# Substitutions in a nanobody against a Nitrospira carrier domain

## The starting design

The starting design is a nanobody (VHH) modelled against a carrier domain-containing protein from Nitrospira sp., of which the sequence here may be a single domain.

Target: MPSKDDLTRAILQIIGETLVAKDLTAQGLELDSPVDSSLGLDSLDWAAVVVRIELETGIDPFAEGTIGRLKTVSDLIDLYVKAAV

Starting nanobody: QVQLQESGGGLVQAGGSLRLSCAASEHILSINTMGWFRQAPGKEREFVAAINWSGGFAYYADSVKGRFTISRDNAKRTQYLQMSSLKPEDTAVYYCAASLSRRGPVREEGYDYWGQGTQVTVSS

In silico complex, binder last:
Amino acid sequence: MPSKDDLTRAILQIIGETLVAKDLTAQGLELDSPVDSSLGLDSLDWAAVVVRIELETGIDPFAEGTIGRLKTVSDLIDLYVKAAV
Amino acid sequence: QVQLQESGGGLVQAGGSLRLSCAASEHILSINTMGWFRQAPGKEREFVAAINWSGGFAYYADSVKGRFTISRDNAKRTQYLQMSSLKPEDTAVYYCAASLSRRGPVREEGYDYWGQGTQVTVSS
Repeated sequence: MPSKDDLTRAILQIIGETLVAKDLTAQGLELDSPVDSSLGLDSLDWAAVVVRIELETGIDPFAEGTIGRLKTVSDLIDLYVKAAV
Repeated sequence: QVQLQESGGGLVQAGGSLRLSCAASEHILSINTMGWFRQAPGKEREFVAAINWSGGFAYYADSVKGRFTISRDNAKRTQYLQMSSLKPEDTAVYYCAASLSRRGPVREEGYDYWGQGTQVTVSS
């Protein structure tokens, strides 16, 4: 898949920077990390992450309709990888 | 009249480098993505690279990653494709394209404007 590694790196960096900006650790951030409050990011924080990904990558995977369940950071990355193609 | 204008094509020896440029008309408002596609004789046109206009995130086809670099200068409304380590199989007409939508950058159907193409020929 074109750009999977680059998108993975960019999205992990955005999430990590969001954590650090809230004085939280990014050390526990993994691909299987849940997209919920477990890392200390509330729903507004995750919305801000999504906005930043869209601004940096130029992809809006939510504009095309029904989106599957997003449980993990890997699921979020896969959403953007699929939308890029 | 001309919406996208490519330049910089030409003949180059294998292993060489070439830089393509594409200037976008000021009449194209709200560019989201600019990209490059190429078509070799007898083949279908294929994705080469794209760049998100505002954020600068770049996308590359696997066949060119590590050898080609896309960049843009928003003030000049111009994108660039730096091609290095060129191979004879890179010989093609290269097309500039621009998209106004946040659909994915890889498929041709996502692009709203197309240039006329510039020939790149890589000799062995």

Residues are numbered sequentially along each chain, not by an antibody scheme. All structures and changes in binding described here are computer predictions, with no laboratory measurement behind them.

The nanobody covers the target's N-terminal region, its C-terminus, and a stretch from E54 onward where a helix ends in a loop. In CDR1 and CDR2, N32, N52, S54 and Y59 hydrogen-bond to the target backbone between L55 and G58, while F57 lies against the target's D6, L7, A10 and T57. Framework K65 forms a salt bridge with target D6. In CDR3, R102 pairs with target E54, and P105, V106 and R107 meet target A84 and V85.

## N32W/Y59F

Binder N32 hydrogen-bonds to the backbone of target G58. Binder Y59 bonds to the backbone of target T57 and rests against S3, I59 and A84.

Computed binding goes down sharply, and the variant cannot be placed reliably. Tryptophan may be too bulky for the asparagine's site, and phenylalanine lacks tyrosine's hydroxyl, but the pair does not show which matters.

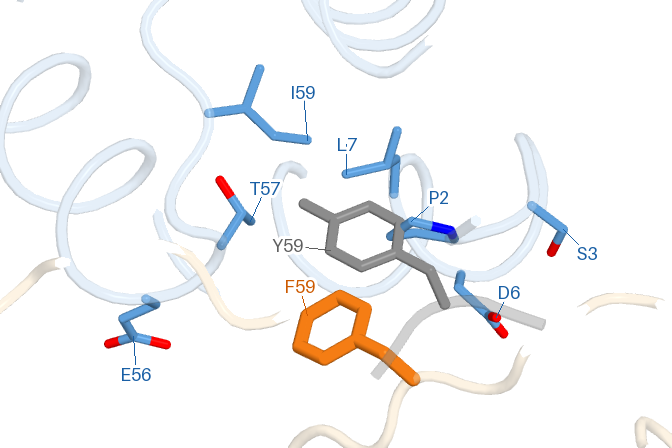
Y59F near target P2, S3, T57 and I59, with the old side chain in gray, the new one in orange and target residues in blue. The close-ups each come from a single predicted structure, whose polar contacts are dashed; a bond that most other predictions lack is treated as absent in the text.

## F57I/P105W

The ring of binder F57 covers target D6, L7, A10 and T57, and P105 in CDR3 sits against target A84.

Predicted affinity is far lower, with no dependable model of the complex. Isoleucine may cover the helix less well than a flat ring, or tryptophan may crowd CDR3 while removing proline's stiffness.

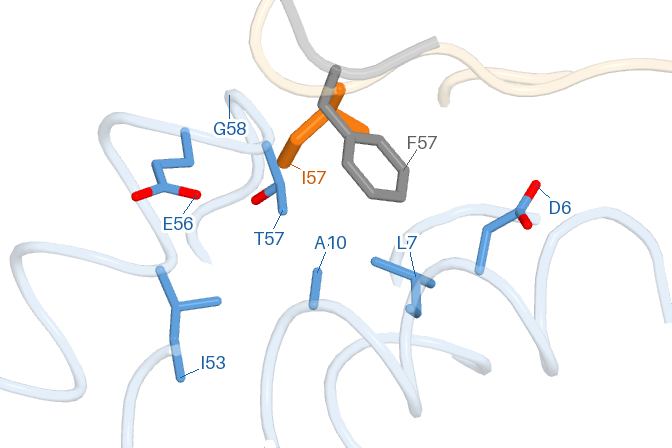
F57I, overlaid on the earlier pose, beside target D6, L7, A10 and T57.

## G56R/G104A

Both binder glycines make only glancing contact: G56 in CDR2 with target E56, and G104 in CDR3 with target A83 and A84.

The pair is predicted to be very harmful, and the pose becomes uncertain. Glycine permits tight turns and close approaches, so either loop might resist a side chain.

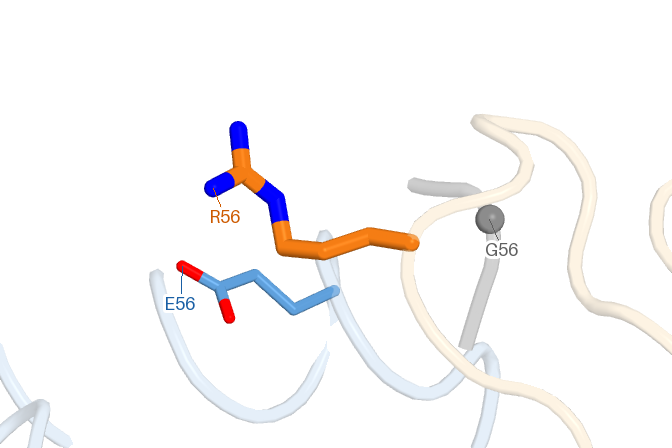
G56R, overlaid on the earlier pose, beside target E56.

## G55Y/G104R

Binder G55 in CDR2 just brushes target L55 and E56, as binder G104 does target A83 and A84.

Computed binding goes down steeply, leaving no trustworthy pose. Two large side chains now stand where there were none, and either could disturb its loop.

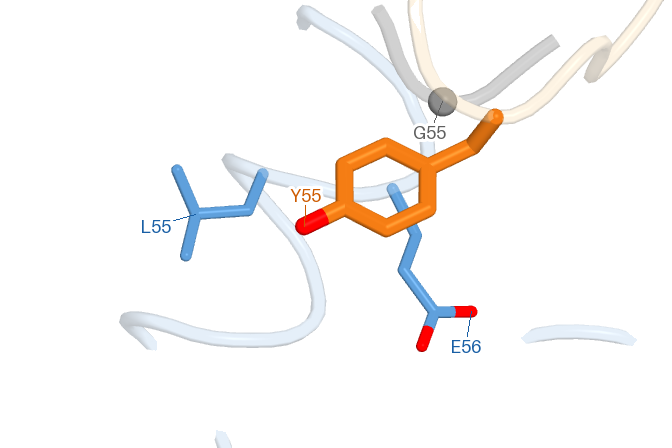
G55Y beside target L55 and E56.

## S54R/R102K

Binder S54 hydrogen-bonds to the backbone of target L55. Binder R102 forms a salt bridge with target E54, lies along G58, I59 and D60, and bonds backbone to backbone with D60.

Predicted affinity is higher, and this becomes the best design so far, with both substitutions carried forward. K102 keeps the arginine's interactions and also fits against target E54, while binder V106 gains contact with target P2. R54 gives up the hydrogen bond and only grazes target L55. Lysine's slimmer tip may fit better, or the added positive charge may suit this acidic region. Neither substitution can be credited alone.

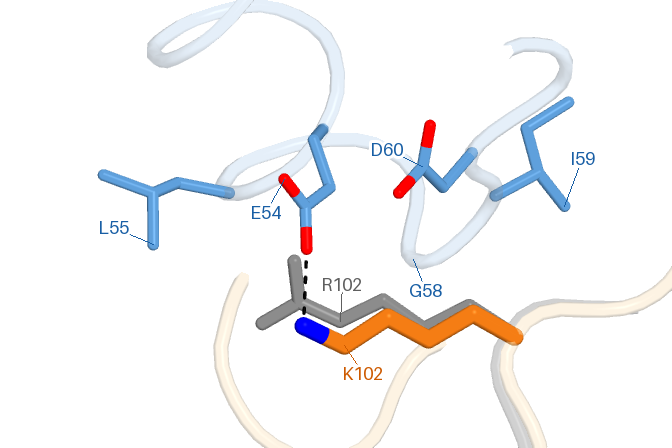
R102K among target E54, G58, I59 and D60.

## Y59S

In the best design so far, binder Y59 touches target P2 and hydrogen-bonds to the backbone of T57.

This single substitution is predicted to be very harmful, and no reliable pose emerges. Serine retains a hydroxyl but has neither the ring nor its reach, so it probably leaves a gap.

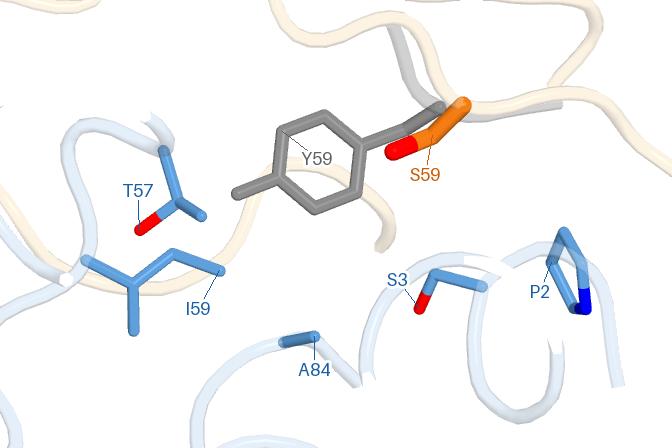
Y59S near target P2, S3, T57, I59 and A84.

## K102R/P105L

Binder K102, which pairs with target E54 and runs along G58 to D60, returns to arginine. Binder P105 rests on target A84.

Computed binding goes down. R102 makes the same contacts as lysine, and L105 bonds to the backbone of target A84. Binder R103 and R107 gain hydrogen bonds to the backbones of target P61 and V85, and Y59 reaches target S3. However, binder N52 loses its bonds to target L55 and E56 and its contact with G58. The nanobody may have shifted toward CDR3 at the expense of CDR2, so new hydrogen bonds need not mean a better design.

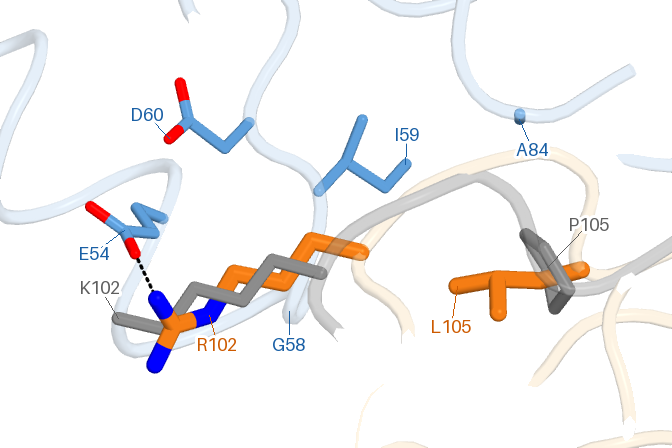
K102R and P105L with target E54, G58, I59, D60 and A84.

## K102R/V106G

Binder K102, the partner of target E54, again becomes arginine. Binder V106 touches target M1, P2 and V85 and shares a backbone hydrogen bond with A84.

Here predicted affinity is much lower. G106 keeps the backbone bond but loses the hydrophobic contacts, and R102 no longer pairs with target E54. Arginine makes that salt bridge in other designs, so removing the valine may loosen the whole loop, though its effect is not isolated.

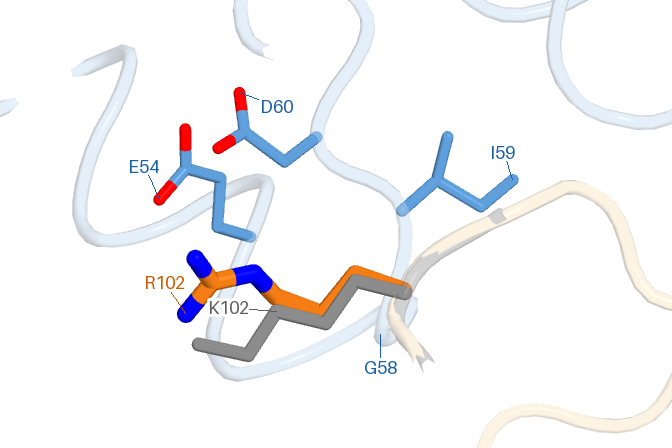
K102R beside target E54, G58, I59 and D60.

## G56Y

Binder G56, in CDR2, makes only marginal contact with target E56.

The substitution is predicted to be harmful. The tyrosine finds no lasting partner on the target. Binder Y59 gains target S3, but N52 loses target G58 and V106 loses target P2. A side chain here probably perturbs the turn without adding useful surface.

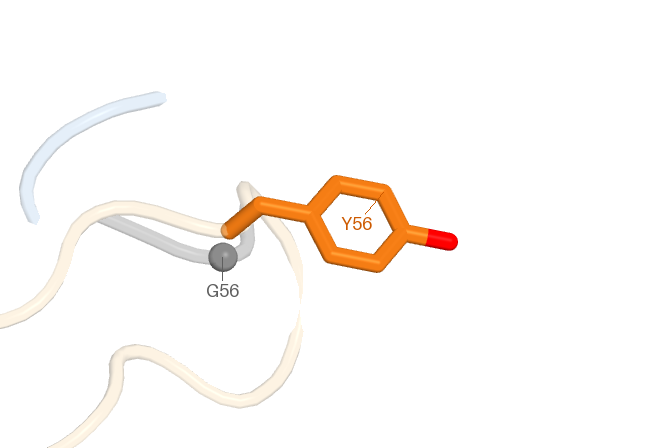
G56Y, with no target residue close enough to be drawn.

## G56N/G104N

Binder G56 skims target E56, and binder G104 skims target I59, A83 and A84.

Computed binding goes down a long way, and the placement is unreliable. Asparagine can often adopt glycine-like backbone angles, so lack of room is a possible cause, though the pair does not reveal where.

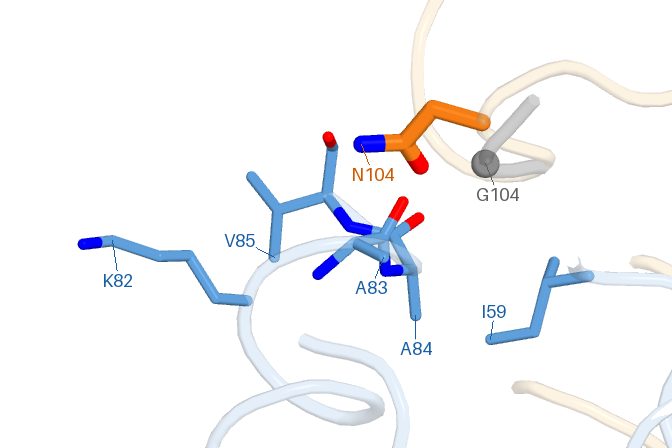
G104N, overlaid on the earlier pose, near target I59, A83 and A84.

## N52T/R107I

Binder N52 hydrogen-bonds to the backbones of target L55 and E56 and touches T57 and G58. Binder R107 leans on target V85.

Predicted affinity is far lower, and the complex has no convincing pose. Threonine's branch might fit poorly at the helix end, or losing arginine's charge might matter near the target's C-terminus.

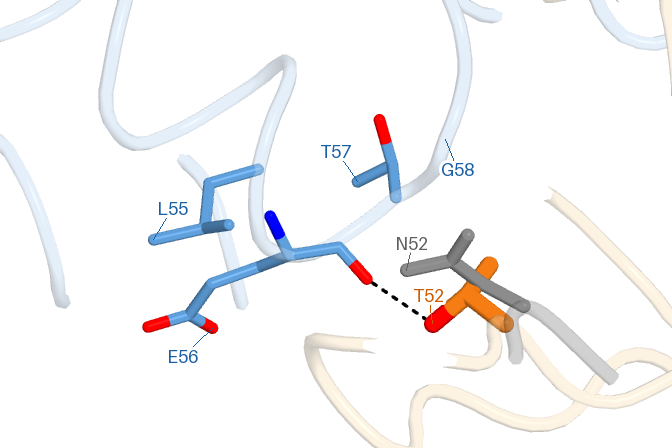
N52T beside target L55, E56, T57 and G58.

## G104V/R107E

Binder G104 passes lightly over target I59, A83 and A84, while binder R107 contacts target V85.

Together the substitutions are predicted to be very harmful, with no dependable pose. Valine adds bulk near the target, and glutamate puts a negative charge near its last residue. Either could be responsible.

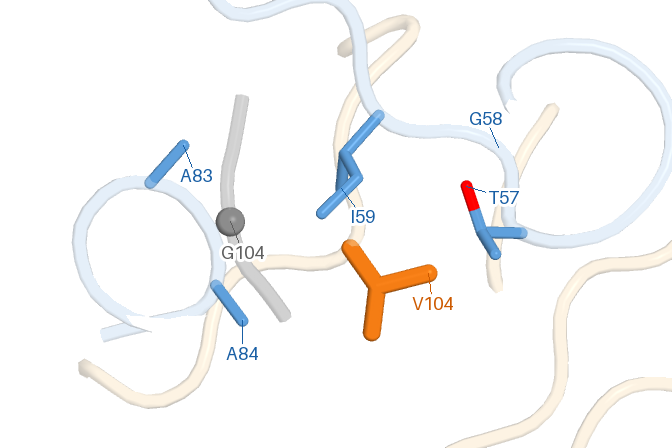
G104V, overlaid on the earlier pose, near target I59, A83 and A84.

## N52R/G104Y

Binder N52 bonds to the backbone of target L55 and E56, and binder G104 grazes target I59, A83 and A84.

Computed binding goes down heavily, and the nanobody cannot be positioned with confidence. Both replacements are much larger than the originals, which suggests crowding at one or both sites.

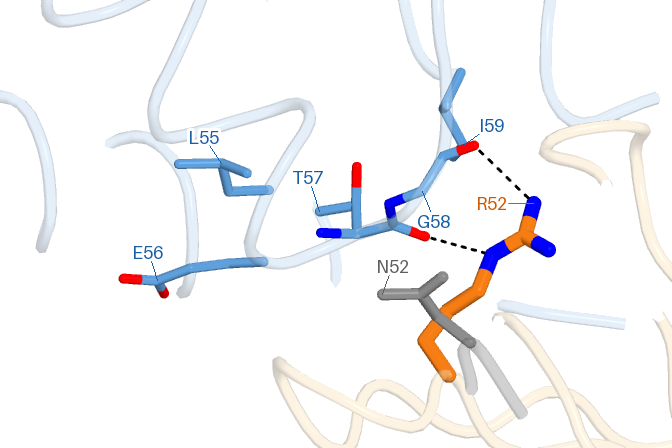
N52R beside target L55, E56, T57, G58 and I59.

## N52S

Binder N52 holds the backbone of target L55 and E56 through hydrogen bonds and lies against T57 and G58.

Computed binding goes up, and N52S is carried forward in the best design so far. Serine keeps the bond to target E56 and the contact with T57. Binder G55 now bonds backbone to backbone with target L55, and binder F57 gains target E56. A smaller, unbranched polar residue seems to let CDR2 settle closer to the helix end.

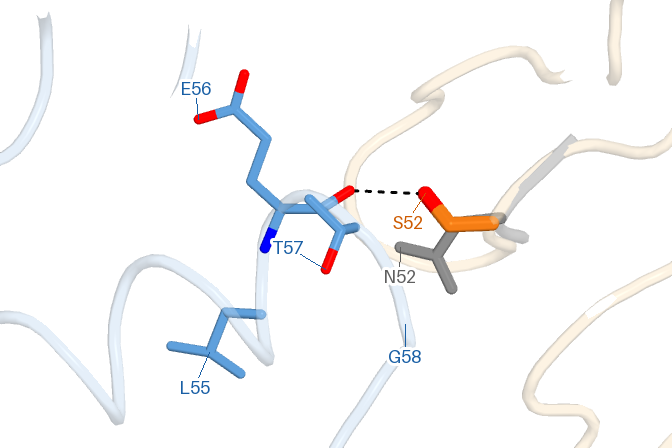
N52S beside target L55, E56, T57 and G58.

## Y59R

Binder Y59 now rests on target S3 and I59 and bonds to the backbone of T57.

Predicted affinity is much lower. Arginine only brushes target P2, D6, I59 and A84. The newly gained contacts of binder G55 and F57 disappear, and K102 fits less closely against target E54. Added contacts from binder N32 to target G58 and binder R103 to target A83 do not compensate. As with serine, the missing aromatic ring is the likely cause.

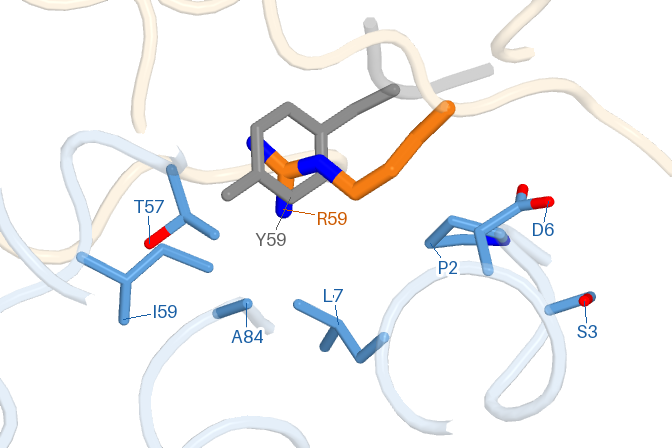
Y59R near target P2, D6, T57, I59 and A84.

## N32D

Binder N32, in CDR1, hydrogen-bonds to the backbone of target G58.

Although the shape hardly changes, this is predicted to be very harmful. D32 loses the bond and scarcely reaches target G58. Binder R54 gains contact with target L55, but F57 loses target E56 and R103 loses target E64. Aspartate cannot donate a hydrogen bond as the amide does, and its charge is probably unwelcome near target E54.

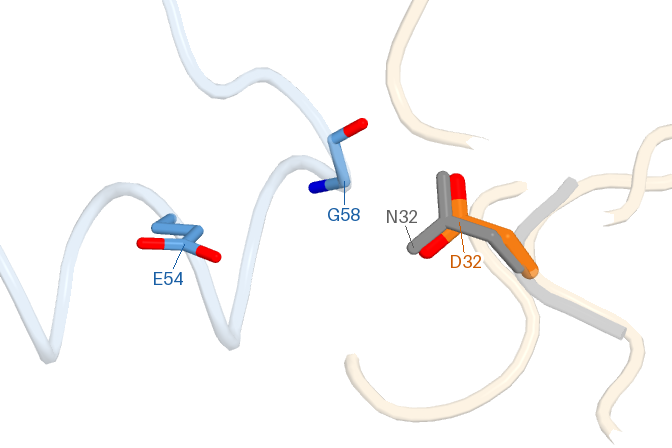
N32D near target E54 and G58.

## G104L

Binder G104 lies in faint contact with target I59, A83 and A84.

Computed binding goes down sharply, and no credible pose remains. This isolates position 104, and agrees with every paired variant that replaced it. The glycine probably provides a close approach or a backbone shape that side chains prevent.

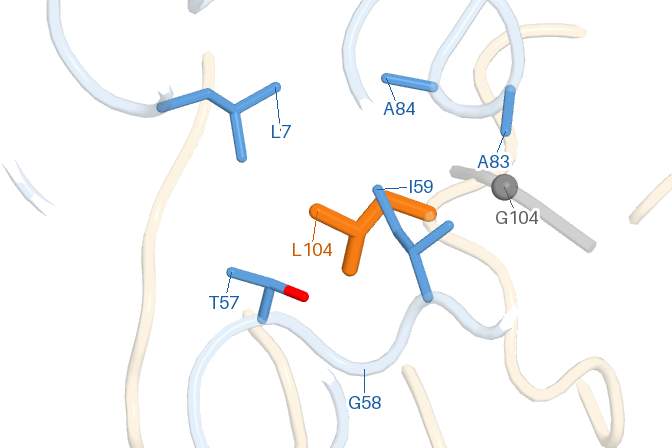
G104L, overlaid on the earlier pose, near target I59, A83 and A84.

## Y59F/G110K

Binder Y59 touches target S3 and I59 and bonds to the backbone of T57. G110, in CDR3, has no persistent contact with the target.

The pair is predicted to be helpful, and both substitutions are kept. F59 retains contact with target I59 without the hydrogen bond, and K110 stays clear of the target. Binder R103 gains contact with target A83 and G104 bonds to that residue's backbone, while K102 loses target I59. Lysine might act through loop shape or overall charge, but the contacts do not settle which substitution helps. The hydroxyl at 59 appears dispensable here, which casts suspicion on N32W in the first variant.

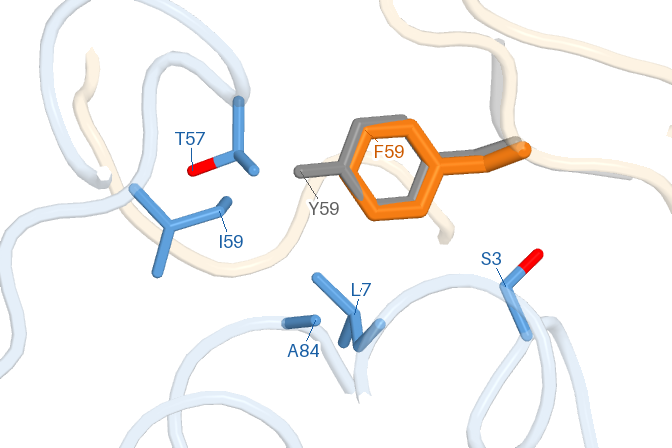
Y59F near target S3, T57, I59 and A84.

## The final design

The best design overall carries N52S/S54R/Y59F/R102K/G110K. Its predicted affinity is far higher than at the start, and its interface is modelled with confidence.

Final nanobody: QVQLQESGGGLVQAGGSLRLSCAASEHILSINTMGWFRQAPGKEREFVAAISWRGGFAFYADSVKGRFTISRDNAKRTQYLQMSSLKPEDTAVYYCAASLSKRGPVREEKYDYWGQGTQVTVSS

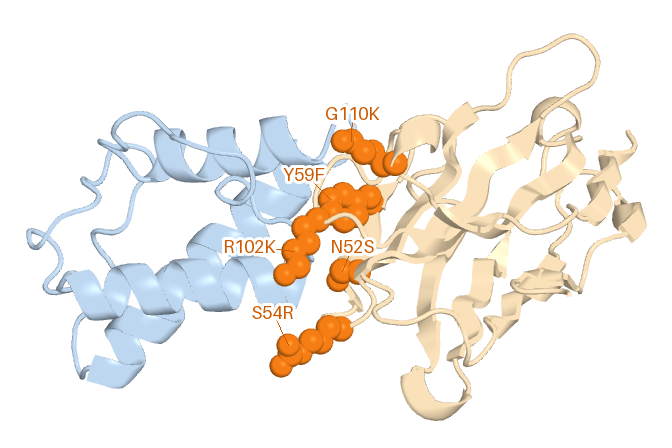
The final complex, with the target in pale blue, the binder in pale orange and side chains that differ from the start as orange spheres.

## What this target wants

The predictions favor small, neutral hydrogen-bonding groups along the target's exposed backbone from L55 to G58: asparagine at binder 32, serine at 52 and the backbone of G55. They favor an aromatic ring at binder 59 against target I59. Binder F57 covers the target's N-terminal helix, although it is never changed alone.

Positive residues meet the target's acids, with binder K65 at D6, K102 at E54 and R103 at E64. In CDR3, the modelled interface relies on glycine at 104 against target A83, followed by hydrophobic P105 and V106 against target I59, A84, P2 and V85.

The clearest things to avoid, each predicted to be harmful alone, are aspartate at binder 32, serine or arginine at 59, and bulky replacements for G56 or G104. A glycine that makes little contact with this target is not necessarily a space to fill.